# Designing a minibinder against a Gp138 N-terminal domain protein

The target is the phage protein Gp138 N-terminal domain-containing protein from Flavobacterium.

Target sequence: MSEVDEILKQAIVALGKKRKKFTLIVGAVKAIEGDTCTVDDYEDVQLNAIIEDLDSQFTVYPKVGSKVVIARLDDSDSMFIIRHSEIEKITIKINDQLFEMKDGKFTVKSGELSLKSILNDGFDQLTKAVIMTPSGPGKFSAADVAIFNQLKTKTNQLLS

Starting binder sequence: NPPIIFEIDDNPDADSDAEYGGYSREELIRSMIIIVLQIADELLLLNRVRDNGGSEEEKQRIMQRIRALAREFIRLANRLAQ

Folding the sequences together gives this model.
């Protein structure tokens, strides 16, 4: 076997390996930029939300400072998160329907309708209700109004 | 600590002579996805063990599992290309 043949074989093997890589990188999330993030020095990392239609979304947002594993195809700029450790936010959207978990609260909306607004408006209406009685207009007691206001407070702690 | 970087196609015994009778294309793809997720979990574990001052022996056991998973991934990838 000639020395030239062995050198060519080694070069072909080396070139083949460089051209077809699937690289996994453990890194820390530095920032979130809409539908992408920065992981260590890697910018424009996809948040694992592959939606070609703007009417639908299922996105898991990692917590800034947490560790993730990103996948890089070859030596390209095509990178995406394949594994999370800590999660900051989850967003599910189908057309005008939105369910989001963030900052210890839930957002539940459909178009112009908001669960938070509906509940708050309901409790507000109860605090202001006038009940017609034979003795004239009546209202809920101060103790009941205090309970309605407590339920509004809980509503605003649970929902955003 | 330097970042943990792992190339799946990094010099395994990646021959396509392994025999896989009866596997569909969909089954191969599913298995490959599962293997990648297993490698990612092991990489997160490796990072935690390294950050917590774990033994070299423990880190090498994790790396051995990762290498075995990577060899299986490439074997399936070669089969899929046929």

Every structure and outcome here is a computed prediction, not an experimental measurement.

## 1. Positions 44 and 51

With aspartate in place of Leu44 and glutamine in place of Asp51, the binder is predicted to rank far below the starting design, our current lead. In the lead's first helix, Leu44 rests against target Lys67 and Val69, and Asp51 forms a salt bridge with that lysine. The candidate cannot be placed reliably on the target. It gives up both a hydrophobic side chain and a charge pairing, so we cannot blame either mutation alone.

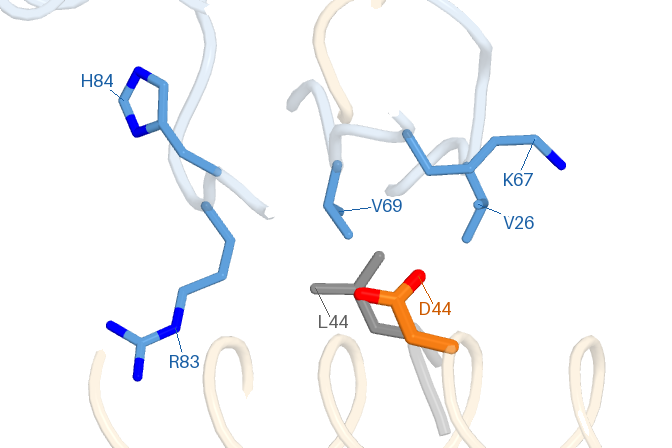
Aspartate (orange) in place of binder Leu44 (gray), overlaid on the earlier pose, with target Val26, Lys67, Val69, Arg83 and His84 (blue). These views use one predicted model apiece and draw its polar contacts as dashes; the discussion ignores those that don't recur across predictions.

## 2. Position 3

For serine in place of Pro3, the predicted change in binding is a large decrease. This binder loop proline only grazes target Val26, yet without it no dependable bound arrangement emerges. So light a contact does not explain the loss. Proline restricts the backbone, and it may help position the binder strand that follows.

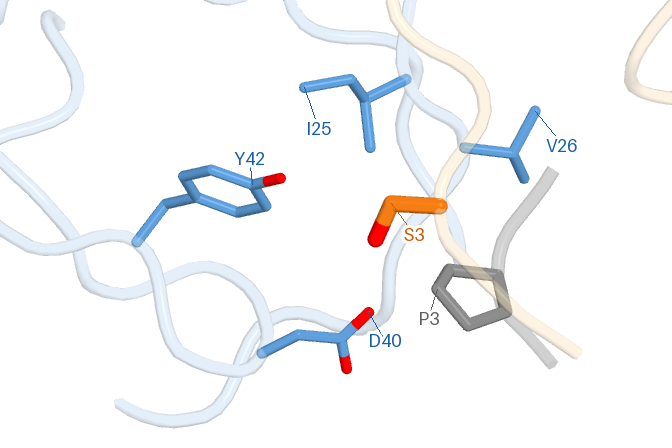
Serine in place of binder Pro3, overlaid on the earlier pose, with target Ile25, Val26, Asp40 and Tyr42.

## 3. Position 44

Introduced into this binder, arginine in place of Leu44 is a major setback for predicted binding. The leucine sits against target Lys67 and Val69, whereas the arginine candidate has no convincing placement. Valine and the hydrocarbon stem of lysine offer a nonpolar surface, which probably suits leucine better than a long, charged side chain.

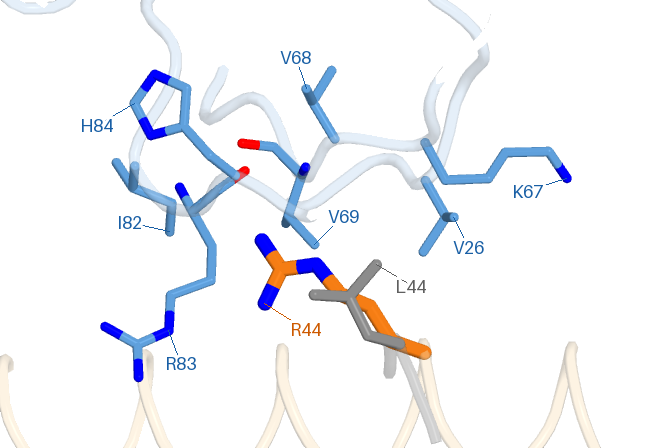
Arginine in place of binder Leu44, overlaid on the earlier pose, with target residues including Lys67, Val69 and Arg83.

## 4. Positions 7 and 40

It would seem that asparagine in place of Glu7, together with aspartate in place of Ala40, leaves predicted affinity far lower. In the lead, Glu7 touches target Lys21 and Thr23 and pairs with the lysine's charge. Binder Ala40 nestles against target Val69, Ile82 and Arg83. The candidate's binding mode is uncertain. Removing a salt bridge could hurt, as could pushing a carboxylate against hydrophobic residues, and this pair does not separate the two.

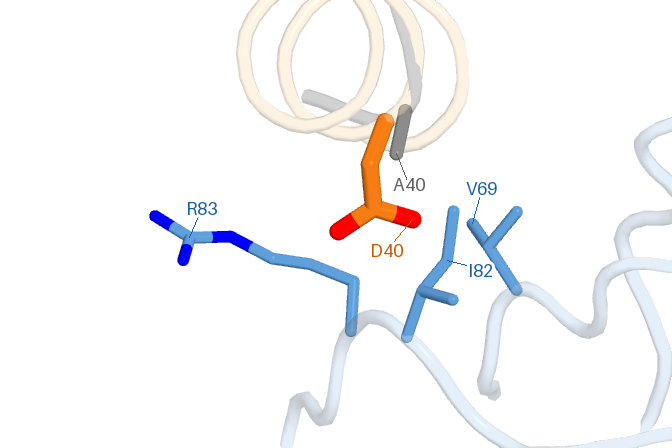
Aspartate in place of binder Ala40, overlaid on the earlier pose, with target Val69, Ile82 and Arg83.

## 5. Position 10

The binder with leucine in place of Asp10 is predicted to outbind the current lead. The aspartate, in the loop after the binder's strand, has no consistent target contact. The leucine makes a backbone hydrogen bond with target Lys20, extending the pairing that runs along target Val26, Leu24 and Phe22. Since this bond joins main-chain atoms, the side chain presumably helps by favoring a suitable loop conformation. This candidate becomes the current lead.

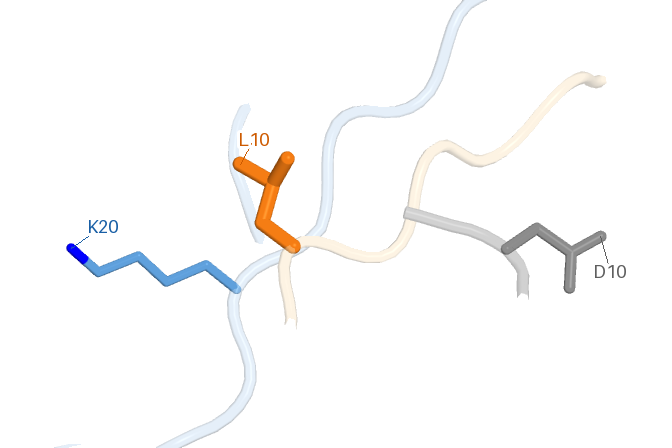
Leucine in place of binder Asp10 beside target Lys20, with the earlier binder overlaid on the new pose.

## 6. Position 44

If we introduce tryptophan in place of Leu44, we see much looser predicted binding. Leucine's fit against target Lys67 and Val69 gives way to a complex that cannot be modelled with confidence. Tryptophan is largely hydrophobic too, but its rings are bulky and rigid, suggesting that size and shape matter here as well as polarity.

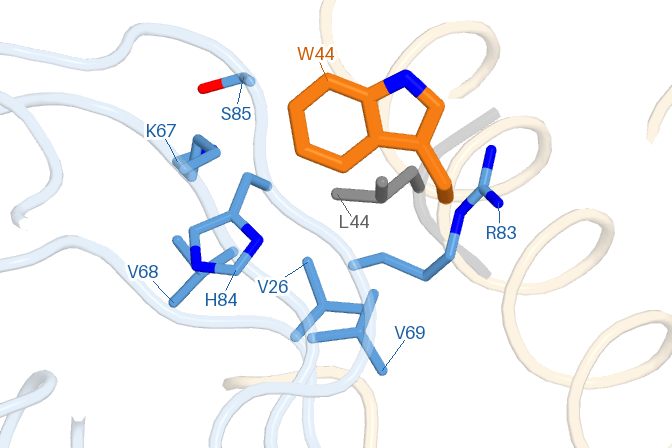
Tryptophan in place of binder Leu44, with target residues including Val26, Lys67, Val69 and Arg83.

## 7. Position 41

With glutamate in place of Asp41, the binder is expected to rank below the current lead. The aspartate both lies against target Arg83 and forms a salt bridge with it. Glutamate keeps the bridge but loses the packing, and binder Leu37 also loses contact with that arginine. The extra methylene may disturb the local fit while preserving the charge.

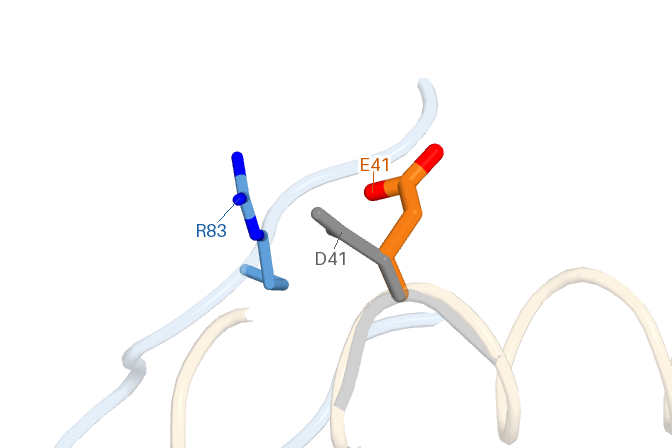
Glutamate in place of binder Asp41 beside target Arg83, with the earlier binder overlaid on the new pose.

## 8. Position 7

For lysine in place of Glu7, the computed change in binding is a decrease. The glutamate forms a salt bridge with target Lys21 and leans on target Thr23, while the new lysine finds no lasting partner. Reversing the charge probably replaces attraction to target Lys21 with repulsion.

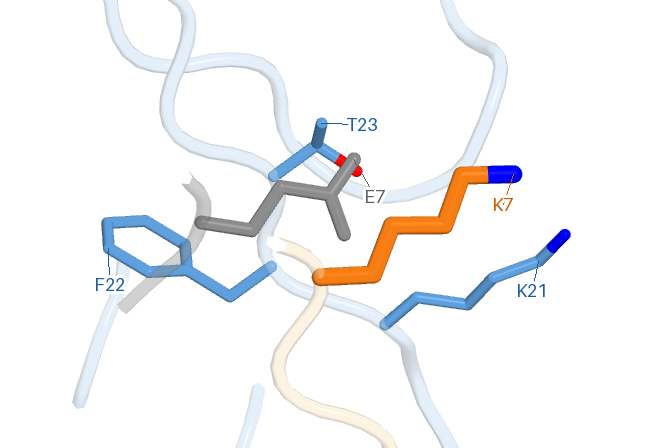
Lysine in place of binder Glu7, with target Lys21, Phe22 and Thr23.

## 9. Position 6

In this binder, methionine in place of Phe6 is a setback for modelled binding. Either residue makes the backbone hydrogen bond with target Leu24, and the candidate even adds contact between binder Phe73 and target Phe22. The contacts therefore do not explain the decline. Perhaps the aromatic ring supports the binder's own fold better than flexible methionine does.

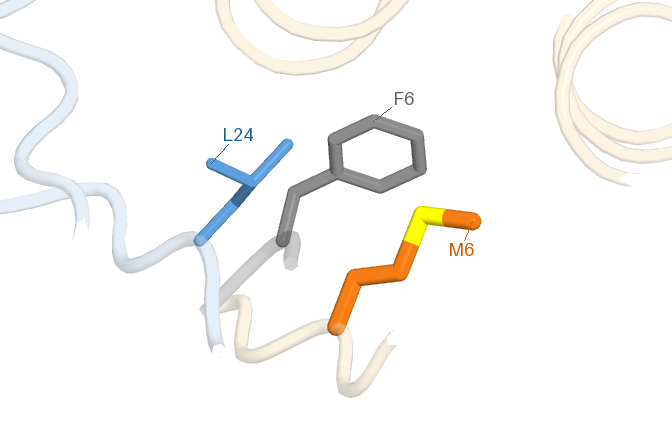
Methionine in place of binder Phe6, beside target Leu24.

## 10. Positions 1 and 12

Glycine in place of Asn1, together with alanine in place of Pro12, appears to leave predicted affinity higher. Neither original loop residue has a steady hold on the target. Afterwards, binder Gly1 just brushes target Lys67, and binder Ala12 still has no partner. Binder Arg50 also comes near that lysine, an ordinarily unfavorable meeting of positive charges. These contacts do not account for the gain, and neither mutation can take sole credit. Both are carried into the new lead.

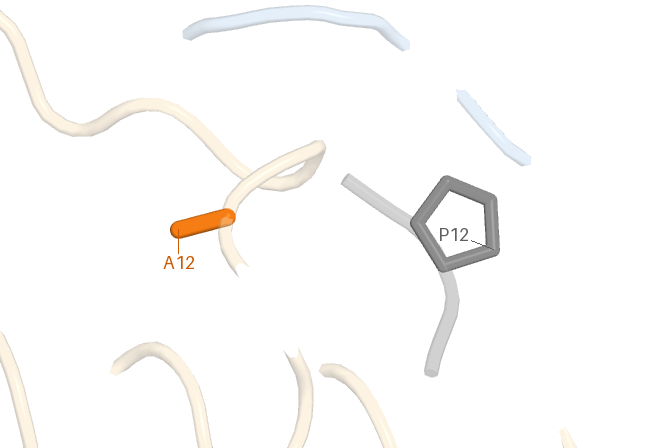
Alanine in place of binder Pro12, with the earlier binder overlaid on the new pose and no target residue near enough to draw.

## 11. Position 44

The binder with arginine in place of Leu44, now made from the updated lead, is predicted to underperform that lead by a wide margin. Once again, exchanging the leucine that covers target Lys67 and Val69 leaves no trustworthy pose. The loop mutations do not seem to make this patch more tolerant of arginine.

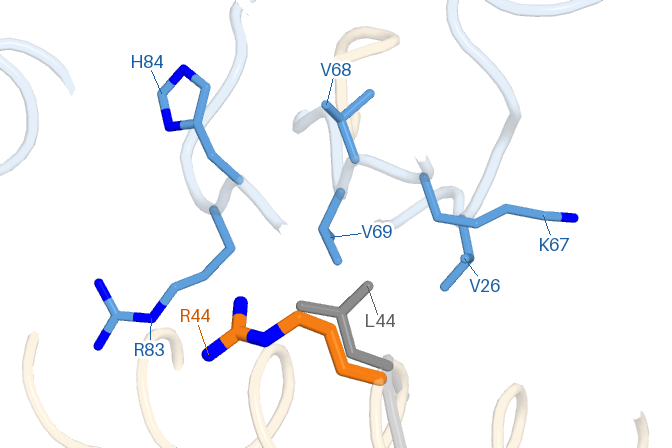
Arginine in place of binder Leu44, overlaid on the earlier pose, with target residues including Val26, Lys67 and Val69.

## 12. Position 41

If we introduce glutamate in place of Asp41 into this lead, we see roughly steady predicted binding. As in candidate 7, the salt bridge with target Arg83 survives while binder residues 37 and 41 stop packing against it. This time binder Leu44 gains contact with the arginine, which may compensate. Glutamate's cost seems to depend on the surrounding design, and the lead keeps aspartate.

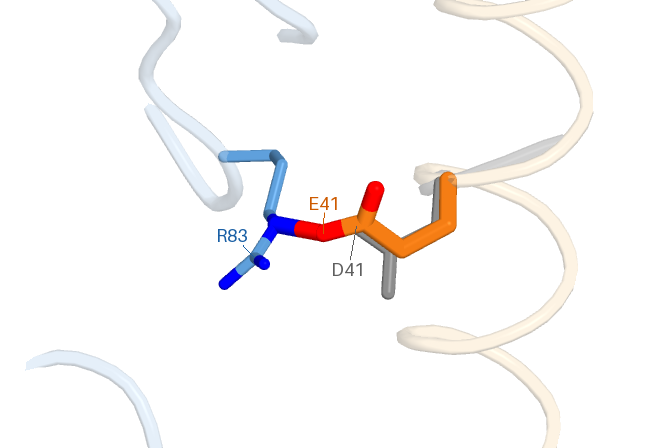
Glutamate in place of binder Asp41, beside target Arg83.

## 13. Position 15

With glycine in place of Asp15, the binder is predicted to rank above the current lead. Neither residue engages the target consistently, but contacts appear elsewhere: binder Leu10 meets target Arg19, and Leu80, in the binder's second helix, meets target Gly16. Glycine permits backbone angles that other residues disfavor, so it may let the loop relax and other parts of the binder settle closer. We carry this mutation forward.

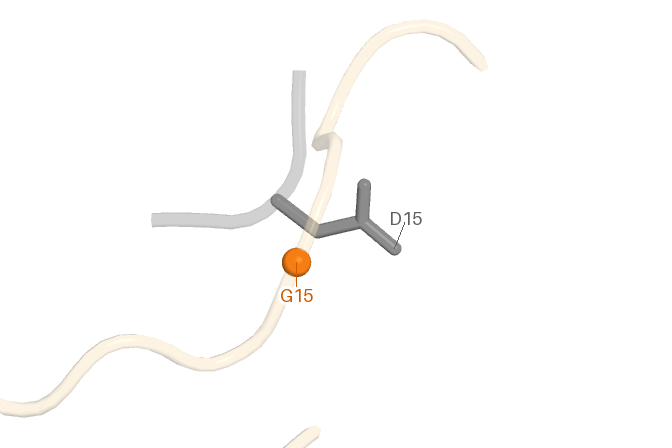
Glycine in place of binder Asp15, with no target residue near enough to draw.

## 14. Position 40

For methionine in place of Ala40, the predicted effect is weaker binding. Alanine contacts target Val69, Ile82 and Arg83, and methionine keeps only the valine and isoleucine. Binder Leu37 and Asp41 lose their packing against target Arg83, as does binder Ile4 against target Val26. In exchange, binder Pro3 reaches target Asp40 and binder Leu44 reaches target Arg83. Such scattered changes suggest that the larger side chain shifts the binder where alanine allows a close approach.

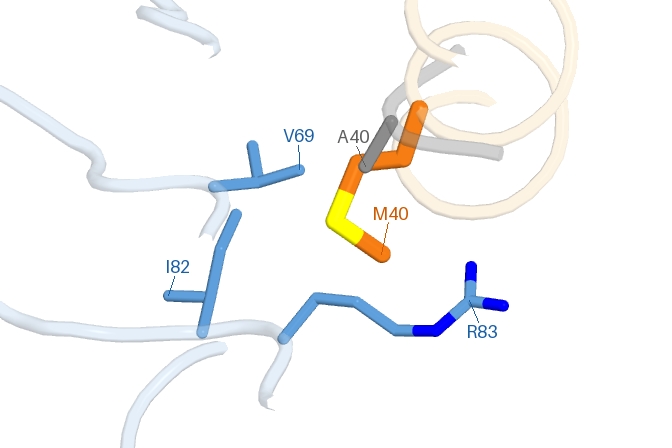
Methionine in place of binder Ala40, with target Val69, Ile82 and Arg83.

## 15. Position 43

Introduced into the lead, glutamate in place of Leu43 is a severe setback for predicted binding. The binder's leucine lies against target Leu24, and the candidate yields no reliable complex. A likely reason is that glutamate would have to shed its water against a nonpolar side chain that offers nothing to balance its charge.

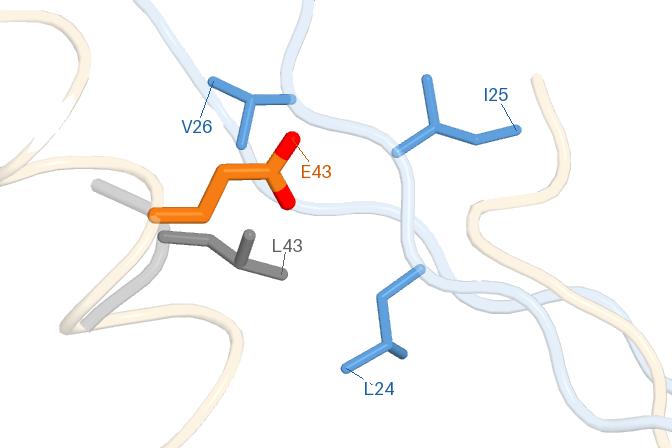
Glutamate in place of binder Leu43, overlaid on the earlier pose, with target Leu24, Ile25 and Val26.

## 16. Position 41

It would seem that leucine in place of Asp41 leaves computed affinity much lower. The salt bridge disappears, and the leucine only skims target Arg83. Binder Leu44 gains contact with that arginine, but binder Leu37 loses it, and binder Val36 parts from target Leu24. Glutamate, which keeps the bridge, fares less badly in the earlier leads, so negative charge appears important here.

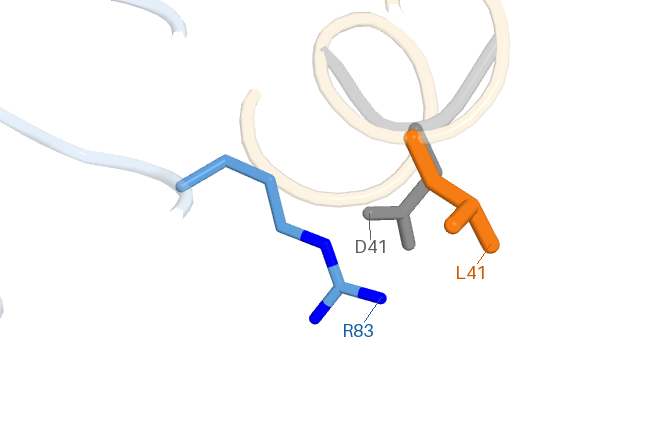
Leucine in place of binder Asp41, beside target Arg83.

## 17. Positions 9 and 10

The binder with valine in place of Asp9 and proline in place of Leu10 is expected to fall far short of the current lead. Binder Asp9 lightly touches target Lys20 and Lys21, and valine grazes only the latter. Binder Leu10 lies along target Arg19, Lys20 and Lys21 and hydrogen-bonds to the Lys20 backbone, whereas proline contacts target Leu15 instead. Binder Ile29 also loses target Ile12. Proline lacks an amide hydrogen and suits strand pairing poorly, a plausible cause, although we cannot separate its effect from the valine's.

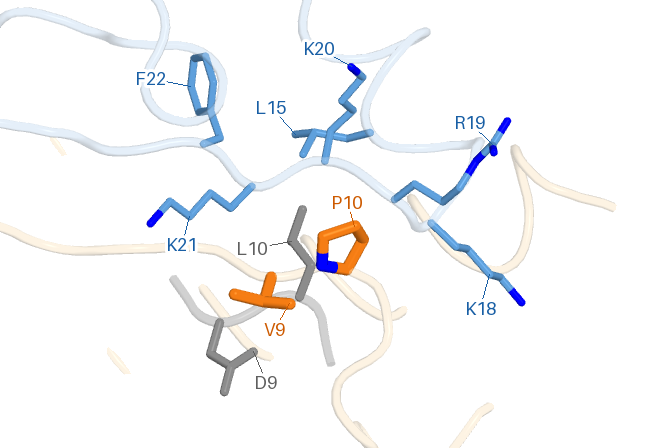
Valine in place of binder Asp9 and proline in place of binder Leu10, with target residues including Leu15, Arg19, Lys20 and Lys21.

## 18. Position 68

If we introduce glutamate in place of Ala68, predicted binding holds about steady. Neither residue, in the binder's second helix, makes a persistent target contact, which is probably why the added charge matters little. The lead retains alanine.

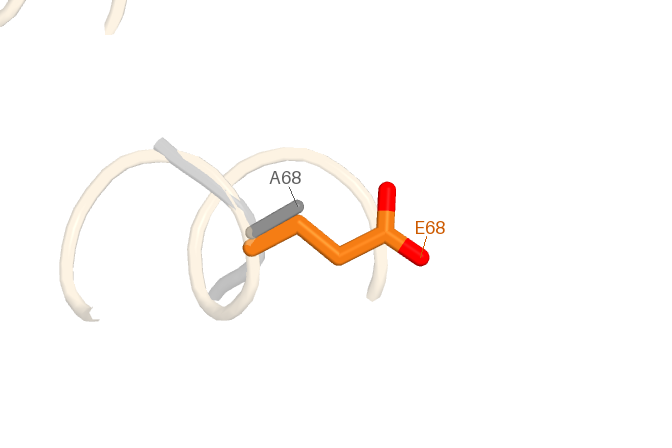
Glutamate in place of binder Ala68, with no target residue near enough to draw.

## What this target wants from a binder

Candidate 13 is the best of the series, with a confidently modelled interface and predicted binding far above the start. It carries glycine in place of Asn1, leucine in place of Asp10, alanine in place of Pro12 and glycine in place of Asp15.

Final binder sequence: GPPIIFEIDLNADAGSDAEYGGYSREELIRSMIIIVLQIADELLLLNRVRDNGGSEEEKQRIMQRIRALAREFIRLANRLAQ

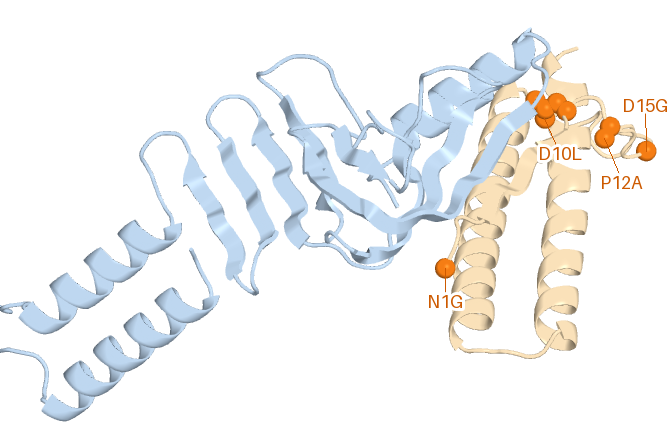
The whole final complex, with the target pale blue, the binder pale orange and side chains that differ from the start as orange spheres.

The predictions favor a binder strand that pairs with the target's backbone. Binder Ile4, Phe6 and Ile8 hydrogen-bond to target Val26, Leu24 and Phe22, respectively, and binder Leu10 continues the pairing to target Lys20. Along this stretch, they prefer phenylalanine to methionine at position 6, and glutamate to lysine at position 7, opposite target Lys21.

In the binder's first helix, they favor well-fitted nonpolar side chains: a small alanine at 40 against target Val69 and Ile82, leucine at 43 against target Leu24, and leucine at 44 against target Lys67 and Val69. Position 41 does best with an acid facing target Arg83, and aspartate is the safer choice. Other modelled contacts are not tested individually. These include binder Asn47 and Asp51 with target Lys67, and binder Ile29, Met32, Ile33, Val36, Leu37, Phe73 and Leu80 along the target's helix.

The predictions argue against charge at binder positions 43 and 44, extra bulk at 40 and 44, serine at 3, and valine at 9 combined with proline at 10. They favor keeping the strand and helix contacts intact while varying the loops, where all the retained mutations lie.